The target was dTTP/UTP pyrophosphatase from Thermodesulfobacteriales.

Target sequence: MRPGDHRDRPCLFRNLVPLVLASASPRRRELLSLLGLEFEVFPAEIEETISPGKPPEEIVKELAHRKALTVARRFPEAAIIAADTLVVKGKYLLGKPKDLEEARQMLTSLSRAWHQVLTGVCIIYKKKESIFFTETKVKFRELSPEEIEAYLATGEPLDKAGAYAIQGLASAFVEKVEGSVTGVVGLPLSETVEVLLKLNLITPVKD

Starting minibinder sequence: MEVRYSEEEDEDGYIYFYFYYYDDDGNKRALMAYFVRYSDDDDKEEVRERALRKGRRKAEKYLRENQ

Here is the predicted structure of the unmutated complex.
């Protein structure tokens, strides 16, 4: 139990099995914590591989699946939740920027335009596997060069796909969202909870 | 604290590094996993060594940030 942070808030769900989040992302940790669930964190990261020609939805599903498998080897009694997120602008996949110049280029390309955020999720419990993804369309308003430079200076872009975090300071850039908002943050909660319930891994709290 | 690792490989060409450390009470604490895929076209040992170095740096960063 994580004391102190959310004790005075109602819990909607409780665990039926141990849960492990296979991600270092603070945003995914915060999203899962909102549900009142208890979980361990054990990040799994893959060395980047180039997969030319694969559809983005297959990339995020494959990576989420491999992260979940990797963690399941070490936590055989737990349900593993893993996710992977890509930002897509036209034909370009926008991953985590290598440096500030790449982050600047990504943000410039997103200004006054629609893009897609895809998040793949894999849940493994024992021998049962569930793999899915969400696609959310996000529109940025026009961004001035001064706004982009100020955002870069915060450091927030450097470890985020597409060089931004919708839940953070870049919320000021978002004009419109069509689809799963939590999917853009990094873990589509509605869809994730639905799978956890169907697999009997969590249950609504009884009074 | 010294970051340590164990290594595993599967039949699909993945190499897994499982990083951990011993806390102040001497308990083994799982930290993170880092993994890589190699193909027949790769120099397997070069891919392995690069992934281990990068994985160690990431694990050490994660440990510092979550102390």
């Amino acid at each position: 139990m994580r004391p102190g942070d959310h004790r005075d808030r109602p819990c909607l769900f409780r665990n039926l099995v141990p849960l492990v989040l296979a991600s270092a992302s603070p945003r995914r940790r915060e999203l899962l914590s909102l549900l009142g669930l208890e979980f361990e964190v054990f990040p799994a990261e893959i060395e980047e591989t180039i997969s030319p020609g694969k559809p983005p939805e297959e990339i995020v599903k494959e990576l989420a699946h491999r992260k979940a498998l990797t963690v399941a080897r070490r936590f055989p009694e737990a349900a593993i939740i893993a996710a992977d997120t890509l930002v897509v602008k036209g034909k370009y996949l926008l991953g985590k920027p290598k440096d500030l110049e790449e982050a600047r280029q990504m943000l410039t390309s997103l200004s006054r335009a629609w893009h897609q955020v895809l998040t793949g999720v894999c849940i493994i419990y024992k021998k049962k596997e569930s793999i899915f993804f969400t696609e959310t369309k996000v529109k940025f308003r026009e961004l001035s060069p001064e706004e982009i430079e100020a955002y870069l200076a915060t450091g927030e872009p450097l470890d985020k796909a597409g060089a931004y975090a919708i839940q953070g300071l870049a919320s000021a850039f978002v004009e419109k969202v069509e689809g799963s908002v939590t999917g853009v943050v990094g873990l589509p909660l509605s869809e994730t909870v639905e799978v956890l319930l169907k697999l009997n891994l969590i249950t609504p709290v009884k009074d | 604290m010294e970051v340590r690792y164990s290594e595993e490989e599967d039949e699909d060409g993945y190499i897994y590094f499982y990083f951990y450390y011993y806390d102040d009470d001497g308990n083994k604490r799982a930290l993170m996993a880092y993994f890589v895929r190699y193909s027949d076209d790769d120099d397997k040992e070069e891919v392995r060594e690069r992934a281990l170095r990068k994985g160690r740096r990431k694990a050490e960063k994660y440990l510092r940030e979550n102390q």

Nothing here was measured; every structure and every effect on binding is a computed prediction.

For the V36N mutant, predicted affinity fell far below that of the starting binder, which served as the reference until a mutant bettered it. V36, on the binder's third strand, had rested against target E47. Asparagine kept that contact and added a hydrogen bond to E47, but binder Y34 lost its own bond to the same glutamate. The swap may merely have traded one bond for another while giving up a residue well suited to a strand.

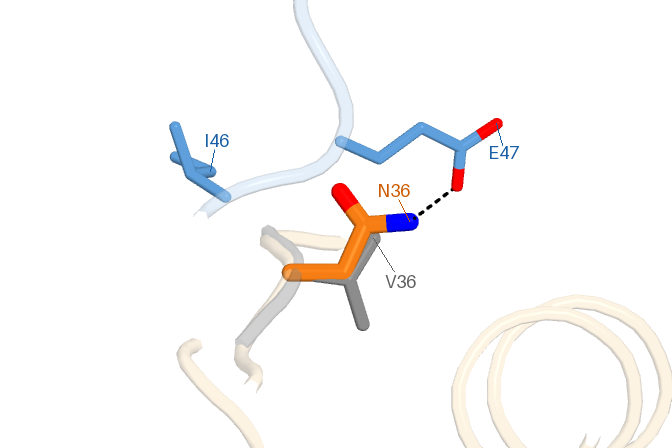
V36N beside target I46 and E47, with the old side chain in gray, the new one in orange and target residues in blue. Only one of the repeated predictions is pictured each time, with dashes for its possible hydrogen bonds; the discussion ignores those that don't recur across predictions.

The D12E mutant's engagement with the target was predicted to remain steady. From a binder loop, D12 had only grazed target R66, and the longer glutamate reached it to form a salt bridge. An ion pair on a loop may barely repay the cost of shedding water and fixing a flexible side chain. The swap was not kept.

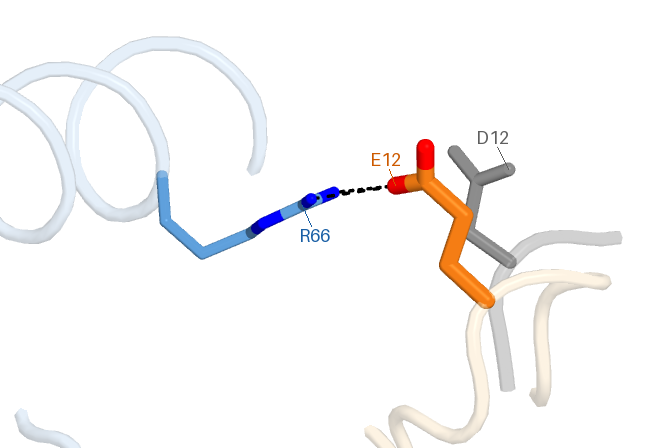
D12E shown with target R66.

A33Y+F35Y brought a steep decline from the reference in computed affinity. Both positions lay on the third strand, whose backbone paired with target P43, E45 and E47, and that pairing survived. Y33 added contacts with target T70 and V71 and a hydrogen bond to R74, while Y35 bonded to the backbone of target K67. However, binder S6 lost its bond to R74, and binder Y18 lost its hold on T70. The added bulk probably displaced these neighbors, though neither swap could be blamed alone.

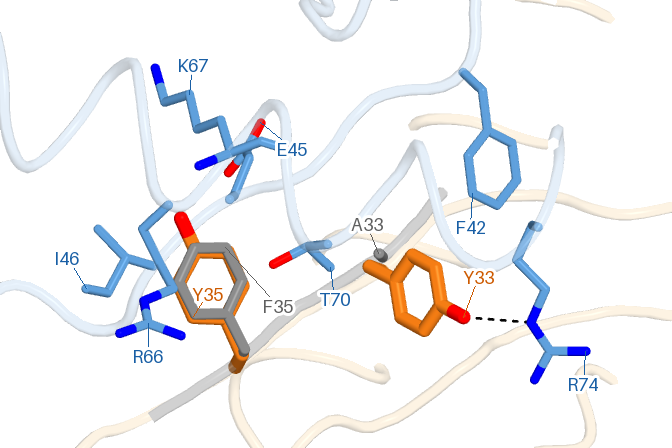
A33Y+F35Y among target F42, E45, I46, R66, K67, T70 and R74.

For F35R+R50M, modelled binding deteriorated sharply. Binder F35 had spanned target A44, E45 and I46 on a strand and R66, K67 and T70 on a helix. Arginine bonded to T70 but gave up most of that packing, lost the backbone bond to target E47 and brought a positive charge close to R66. On the binder's helix, methionine erased the salt bridge from R50 to E47, and binder S6 and E8 also let go of target R74. Both repulsion and lost pairing may have contributed.

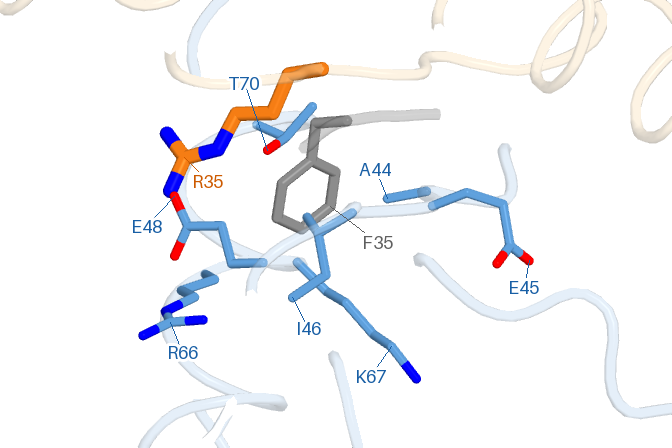
F35R with target A44, E45, I46, E48, R66, K67 and T70.

The computed verdict on M32F was neutral. On the third strand, phenylalanine lay against target P43 and E45 just as methionine had. Either hydrophobic side chain seemed able to cover this patch, and the reference kept M32.

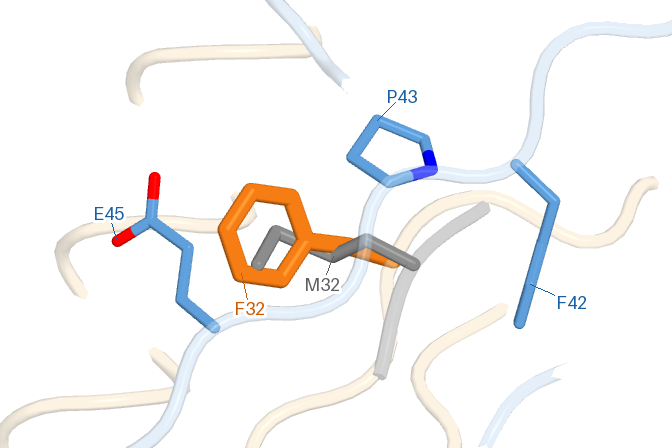
M32F beside target F42, P43 and E45.

Had A33Q+V36N been adopted, the target would have been held far more weakly, according to the prediction. Before these third-strand swaps, A33 had nestled against target F42 and A44, and V36 against E47. The mutant could not be placed reliably on the target, so there were no new contacts to interpret. Since V36N had been very damaging alone, the part played by glutamine remained unknown.

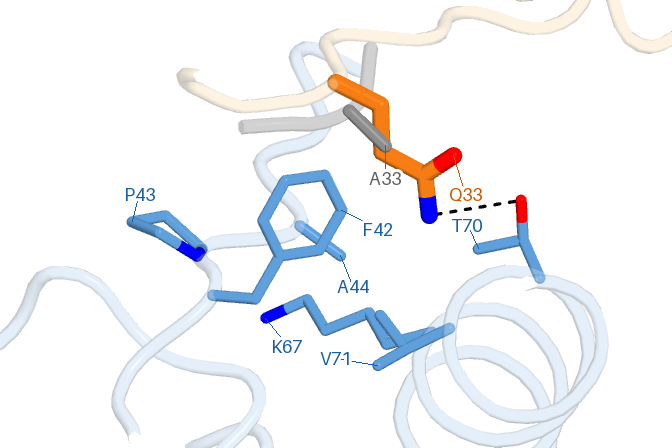
A33Q with target F42, P43, A44, K67, T70 and V71.

For D10T, predicted affinity fell relative to the reference. D10, on the binder's first strand, had formed a salt bridge with target R66, whereas threonine found no lasting partner. Binder E8 also lost its bridge to target R74, and binder Y18 lost its contact with target F42 and its bond to the T70 backbone. Removing one charge appeared to loosen a wider area.

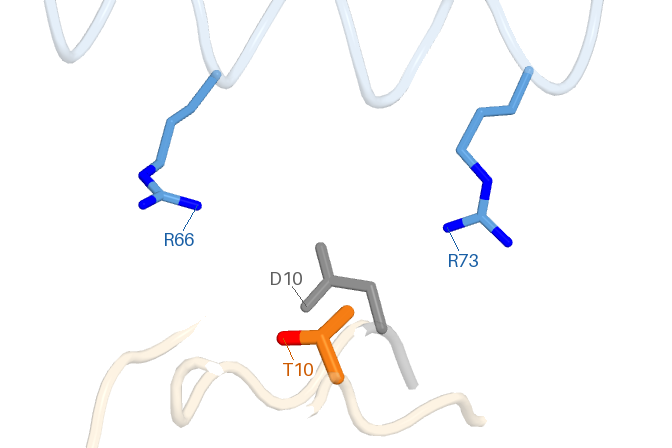
D10T near target R66 and R73.

The S6E mutant's engagement with the target was predicted to intensify, and it became the reference. Serine on the first strand had made a hydrogen bond to target R74, and glutamate made a salt bridge instead. A negative charge plausibly suited a target helix that displayed R66, R73 and R74 together.

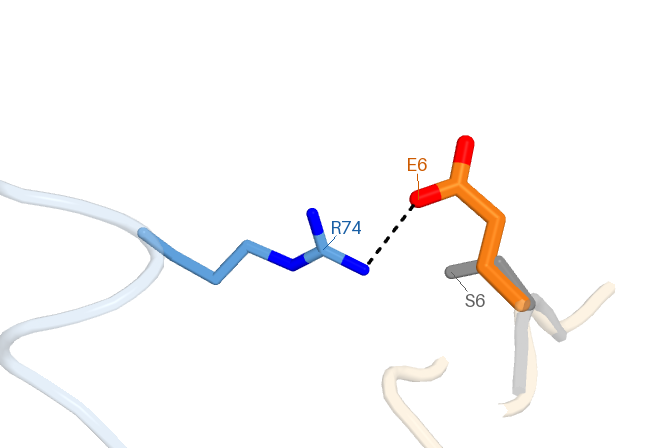
S6E shown with target R74.

L31V showed no real departure from the new reference in computed affinity and was set aside. Leucine and valine alike only brushed target F42 and P43. Although it sat on the binder's pairing strand, this side chain seemed to have little stake in the interface.

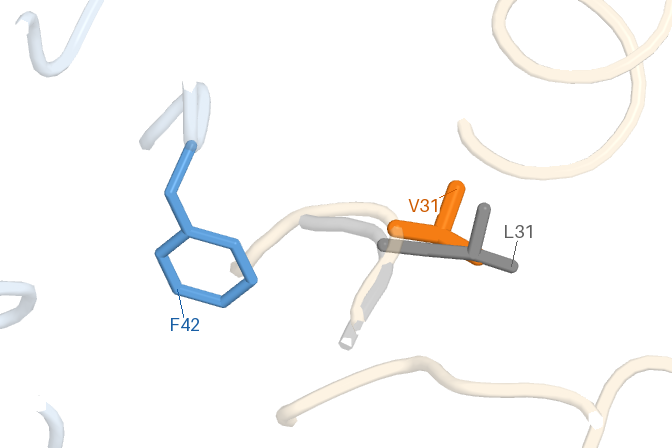
L31V near target F42.

For E6D+Y62M, binding was expected to deteriorate. The shorter aspartate still bridged to target R74, but binder K28 now lay near that arginine, setting like charges together. On the binder's helix, Y62 had touched target A24 and P43, and methionine reached only P43. Either the poorer charge environment or the reduced packing could have been responsible, and the reference retained E6 and Y62.

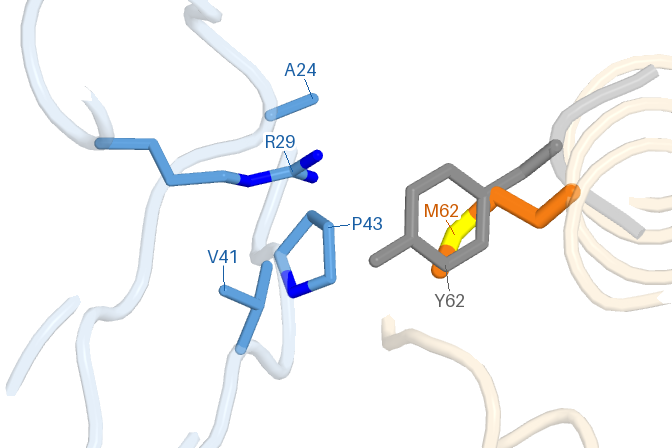
Y62M with target A24, R29, V41 and P43.

The computed verdict on D10Y+F35W was a loss. Tyrosine on the first strand leaned on target R73 in place of the salt bridge to R66. Tryptophan on the third strand preserved most of the phenylalanine's contacts but not the one with target T70. Meanwhile, R73 lost its salt bridge with binder E8 and a hydrogen bond that binder Y18 made in the reference. The large rings apparently did not repay the lost polar contacts, though their separate effects were unresolved.

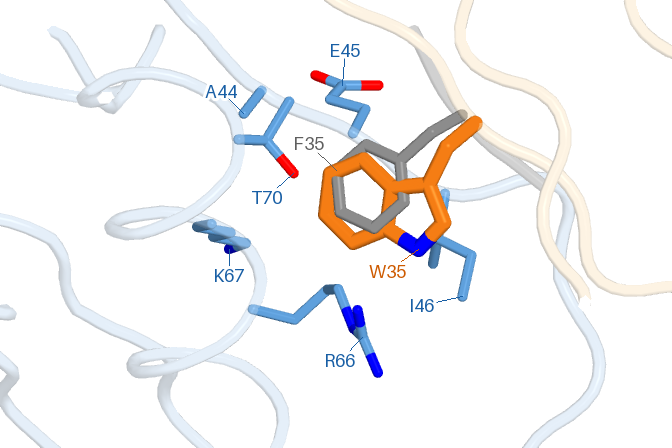
F35W among target A44, E45, I46, R66, K67 and T70.

With N66E in place, the target was predicted to be held about as tightly as before. Binder N66, at the end of the helix, had scarcely reached target R29, and glutamate formed a salt bridge with it. As with D12E, an extra ion pair at the rim seemed to be worth little, and the swap was not carried forward.

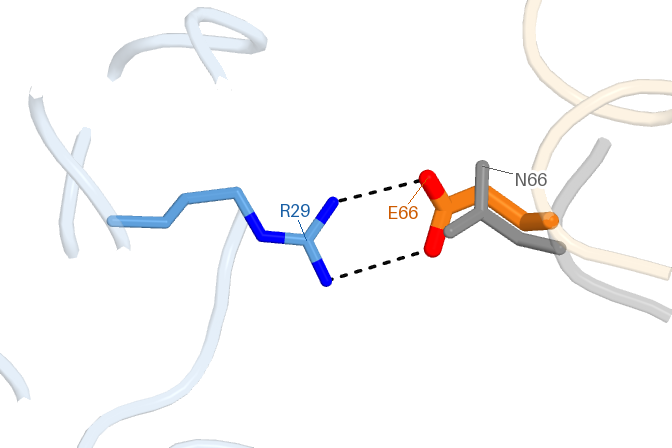
Binder swap N66E beside target R29.

For Y18F+A30P, predicted affinity rose, and both swaps joined S6E in the reference. On the second strand, removing the hydroxyl of Y18 ended its hydrogen bonds to target R73 and the T70 backbone, but the ring stayed against F42, T70 and R74 and now also lay against R73. On the third strand, proline kept alanine's contact with target F42 and extended it to F75. Binder Y16 exchanged a bond to target R66 for packing against R73. Broader nonpolar contact probably outweighed the lost bonds, although the credit belonged to the pair.

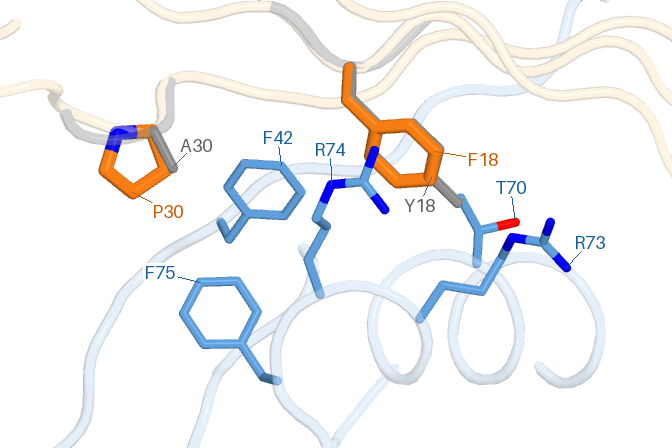
Y18F+A30P with target F42, T70, R73, R74 and F75.

The G13N mutant's modelled engagement remained steady. At the start of the binder's second strand, neither glycine nor asparagine made a persistent contact with the target, which presumably explained the indifference. Glycine stayed.

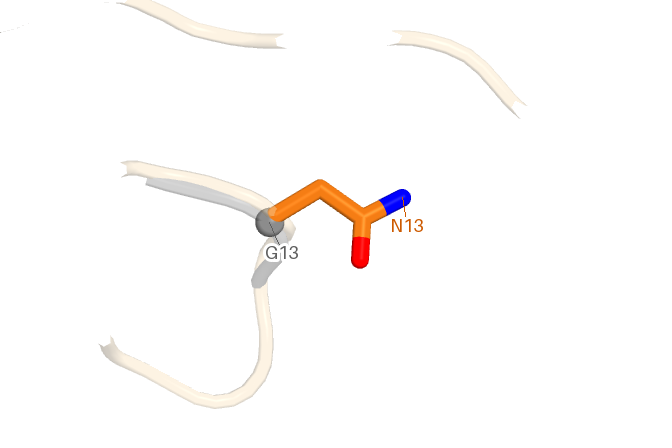
G13N, with no target residue near enough to be drawn.

K58T left computed affinity about level with the reference and was not kept. Lysine had reached from the binder's helix to lie along target E45 and form a salt bridge, and threonine lost both interactions. The contacts did not explain why this cost so little. A salt bridge visible in a model was evidently not always an important one.

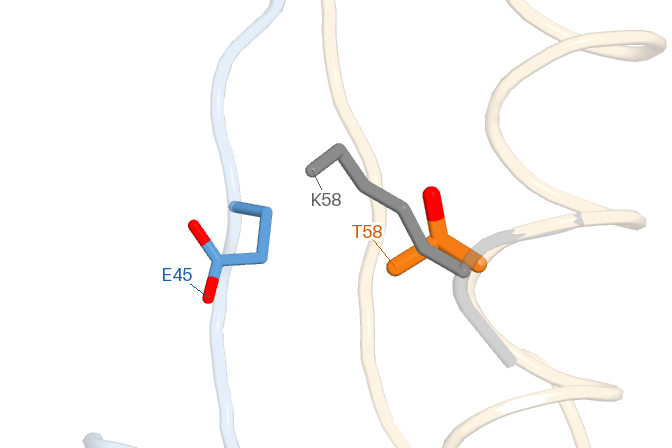
K58T shown with target E45.

For D10R+F35N, predicted binding persisted essentially unchanged, so the reference stood. D10 only skimmed target R66 in this reference, and arginine bonded to the backbone of target L69 and T70 and lay against R73 despite their like charges. Asparagine gave up much of the ring's packing, but kept the strand pairing, touched target I46 and bonded to T70. Binder Y14, Y16 and R37 gained hydrogen bonds to target E48, R66 and the E47 backbone, respectively, while binder Y16 and F18 slipped off R73. Gains and losses may have cancelled.

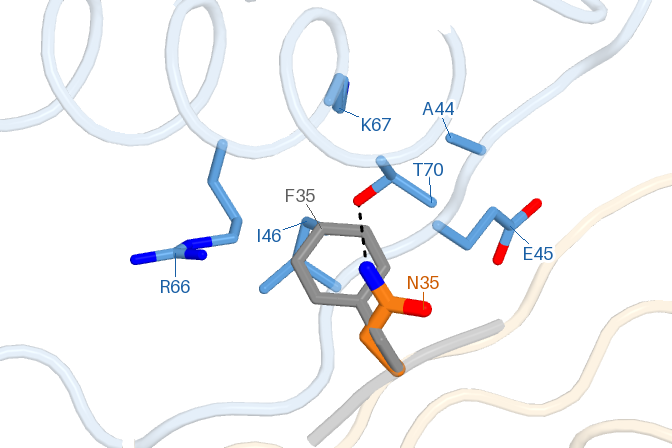
F35N among target A44, E45, I46, R66, K67 and T70.

The computed verdict on Y16W was a heavy loss. On the second strand, tyrosine had rested on target T70 and R73, whereas tryptophan lay on R66 and T70. Binder F18 lost contact with R73, and binder F35 with T70. The larger ring probably disturbed a closely fitted group of side chains along the target helix.

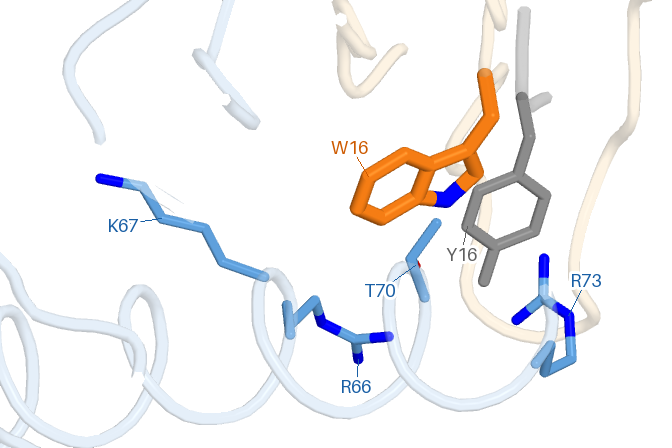
Y16W beside target R66, K67, T70 and R73.

With F35V, the target was predicted to be held more tightly, and the swap entered the reference. Valine packed against only target I46 and T70, a smaller patch than phenylalanine had covered, but preserved the backbone bonds to E45 and E47. Binder Y14 gained packing and a hydrogen bond with target E48, and binder Y16 bonded to target R66. The same bonds had appeared with D10R+F35N, suggesting that a smaller residue here let its neighbors settle. Valine may have offered that room while also being nonpolar and favoring a strand.

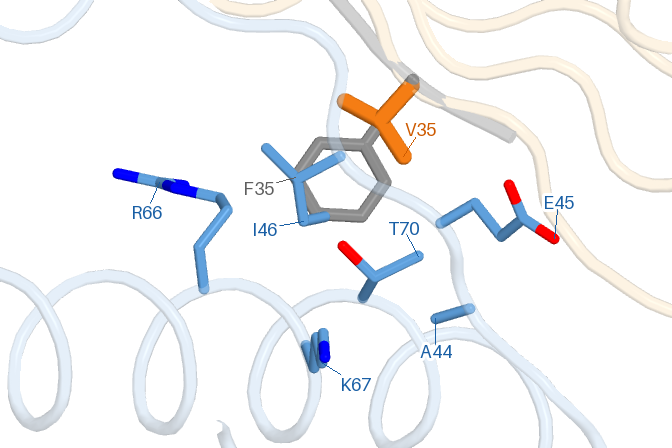
F35V among target A44, E45, I46, R66, K67 and T70.

The best design overall was S6E+Y18F+A30P+F35V. It was predicted to bind far better than the starting binder, and its interface was modelled with confidence.

Final sequence: MEVRYEEEEDEDGYIYFFFYYYDDDGNKRPLMAYVVRYSDDDDKEEVRERALRKGRRKAEKYLRENQ

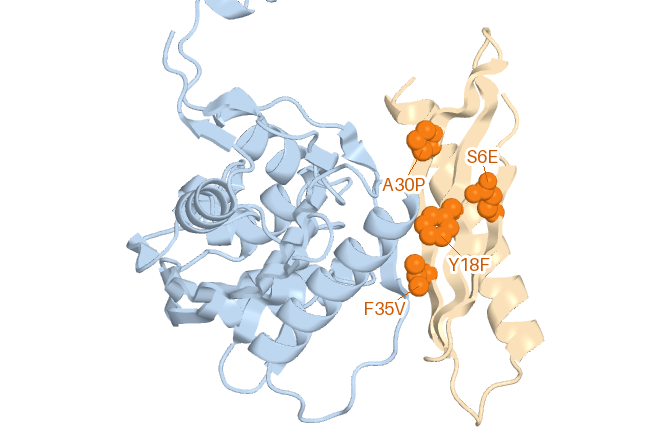
The whole final complex, with the target in pale blue, the binder in pale orange and the side chains that differ from the start as orange spheres.

Taken together, the predictions favored a binder whose third strand paired with the backbone of target P43, E45 and E47 through positions 33, 35 and 37. Compact nonpolar side chains suited this strand, with alanine at 33 and valine at 35 and 36, while position 32 accepted methionine or phenylalanine. Beside it, binder Y16 and F18 covered the target helix around T70 and R73, and P30 met target F42 and F75, with F18 and P30 supported only as a pair. Acidic residues at binder positions 6, 8 and 10 complemented target R74, R73 and R66. Adding salt bridges at binder positions 12 and 66, or removing the one at 58, made little predicted difference.

The predictions disfavored tryptophan at binder position 16, asparagine at 36 and threonine at 10, each tested alone. Paired swaps also argued, less directly, against larger residues at 33 and against tyrosine, tryptophan or arginine at 35. At the center of this interface, the models tended to reward a side chain that left its neighbors well placed, even when it touched less of the target itself.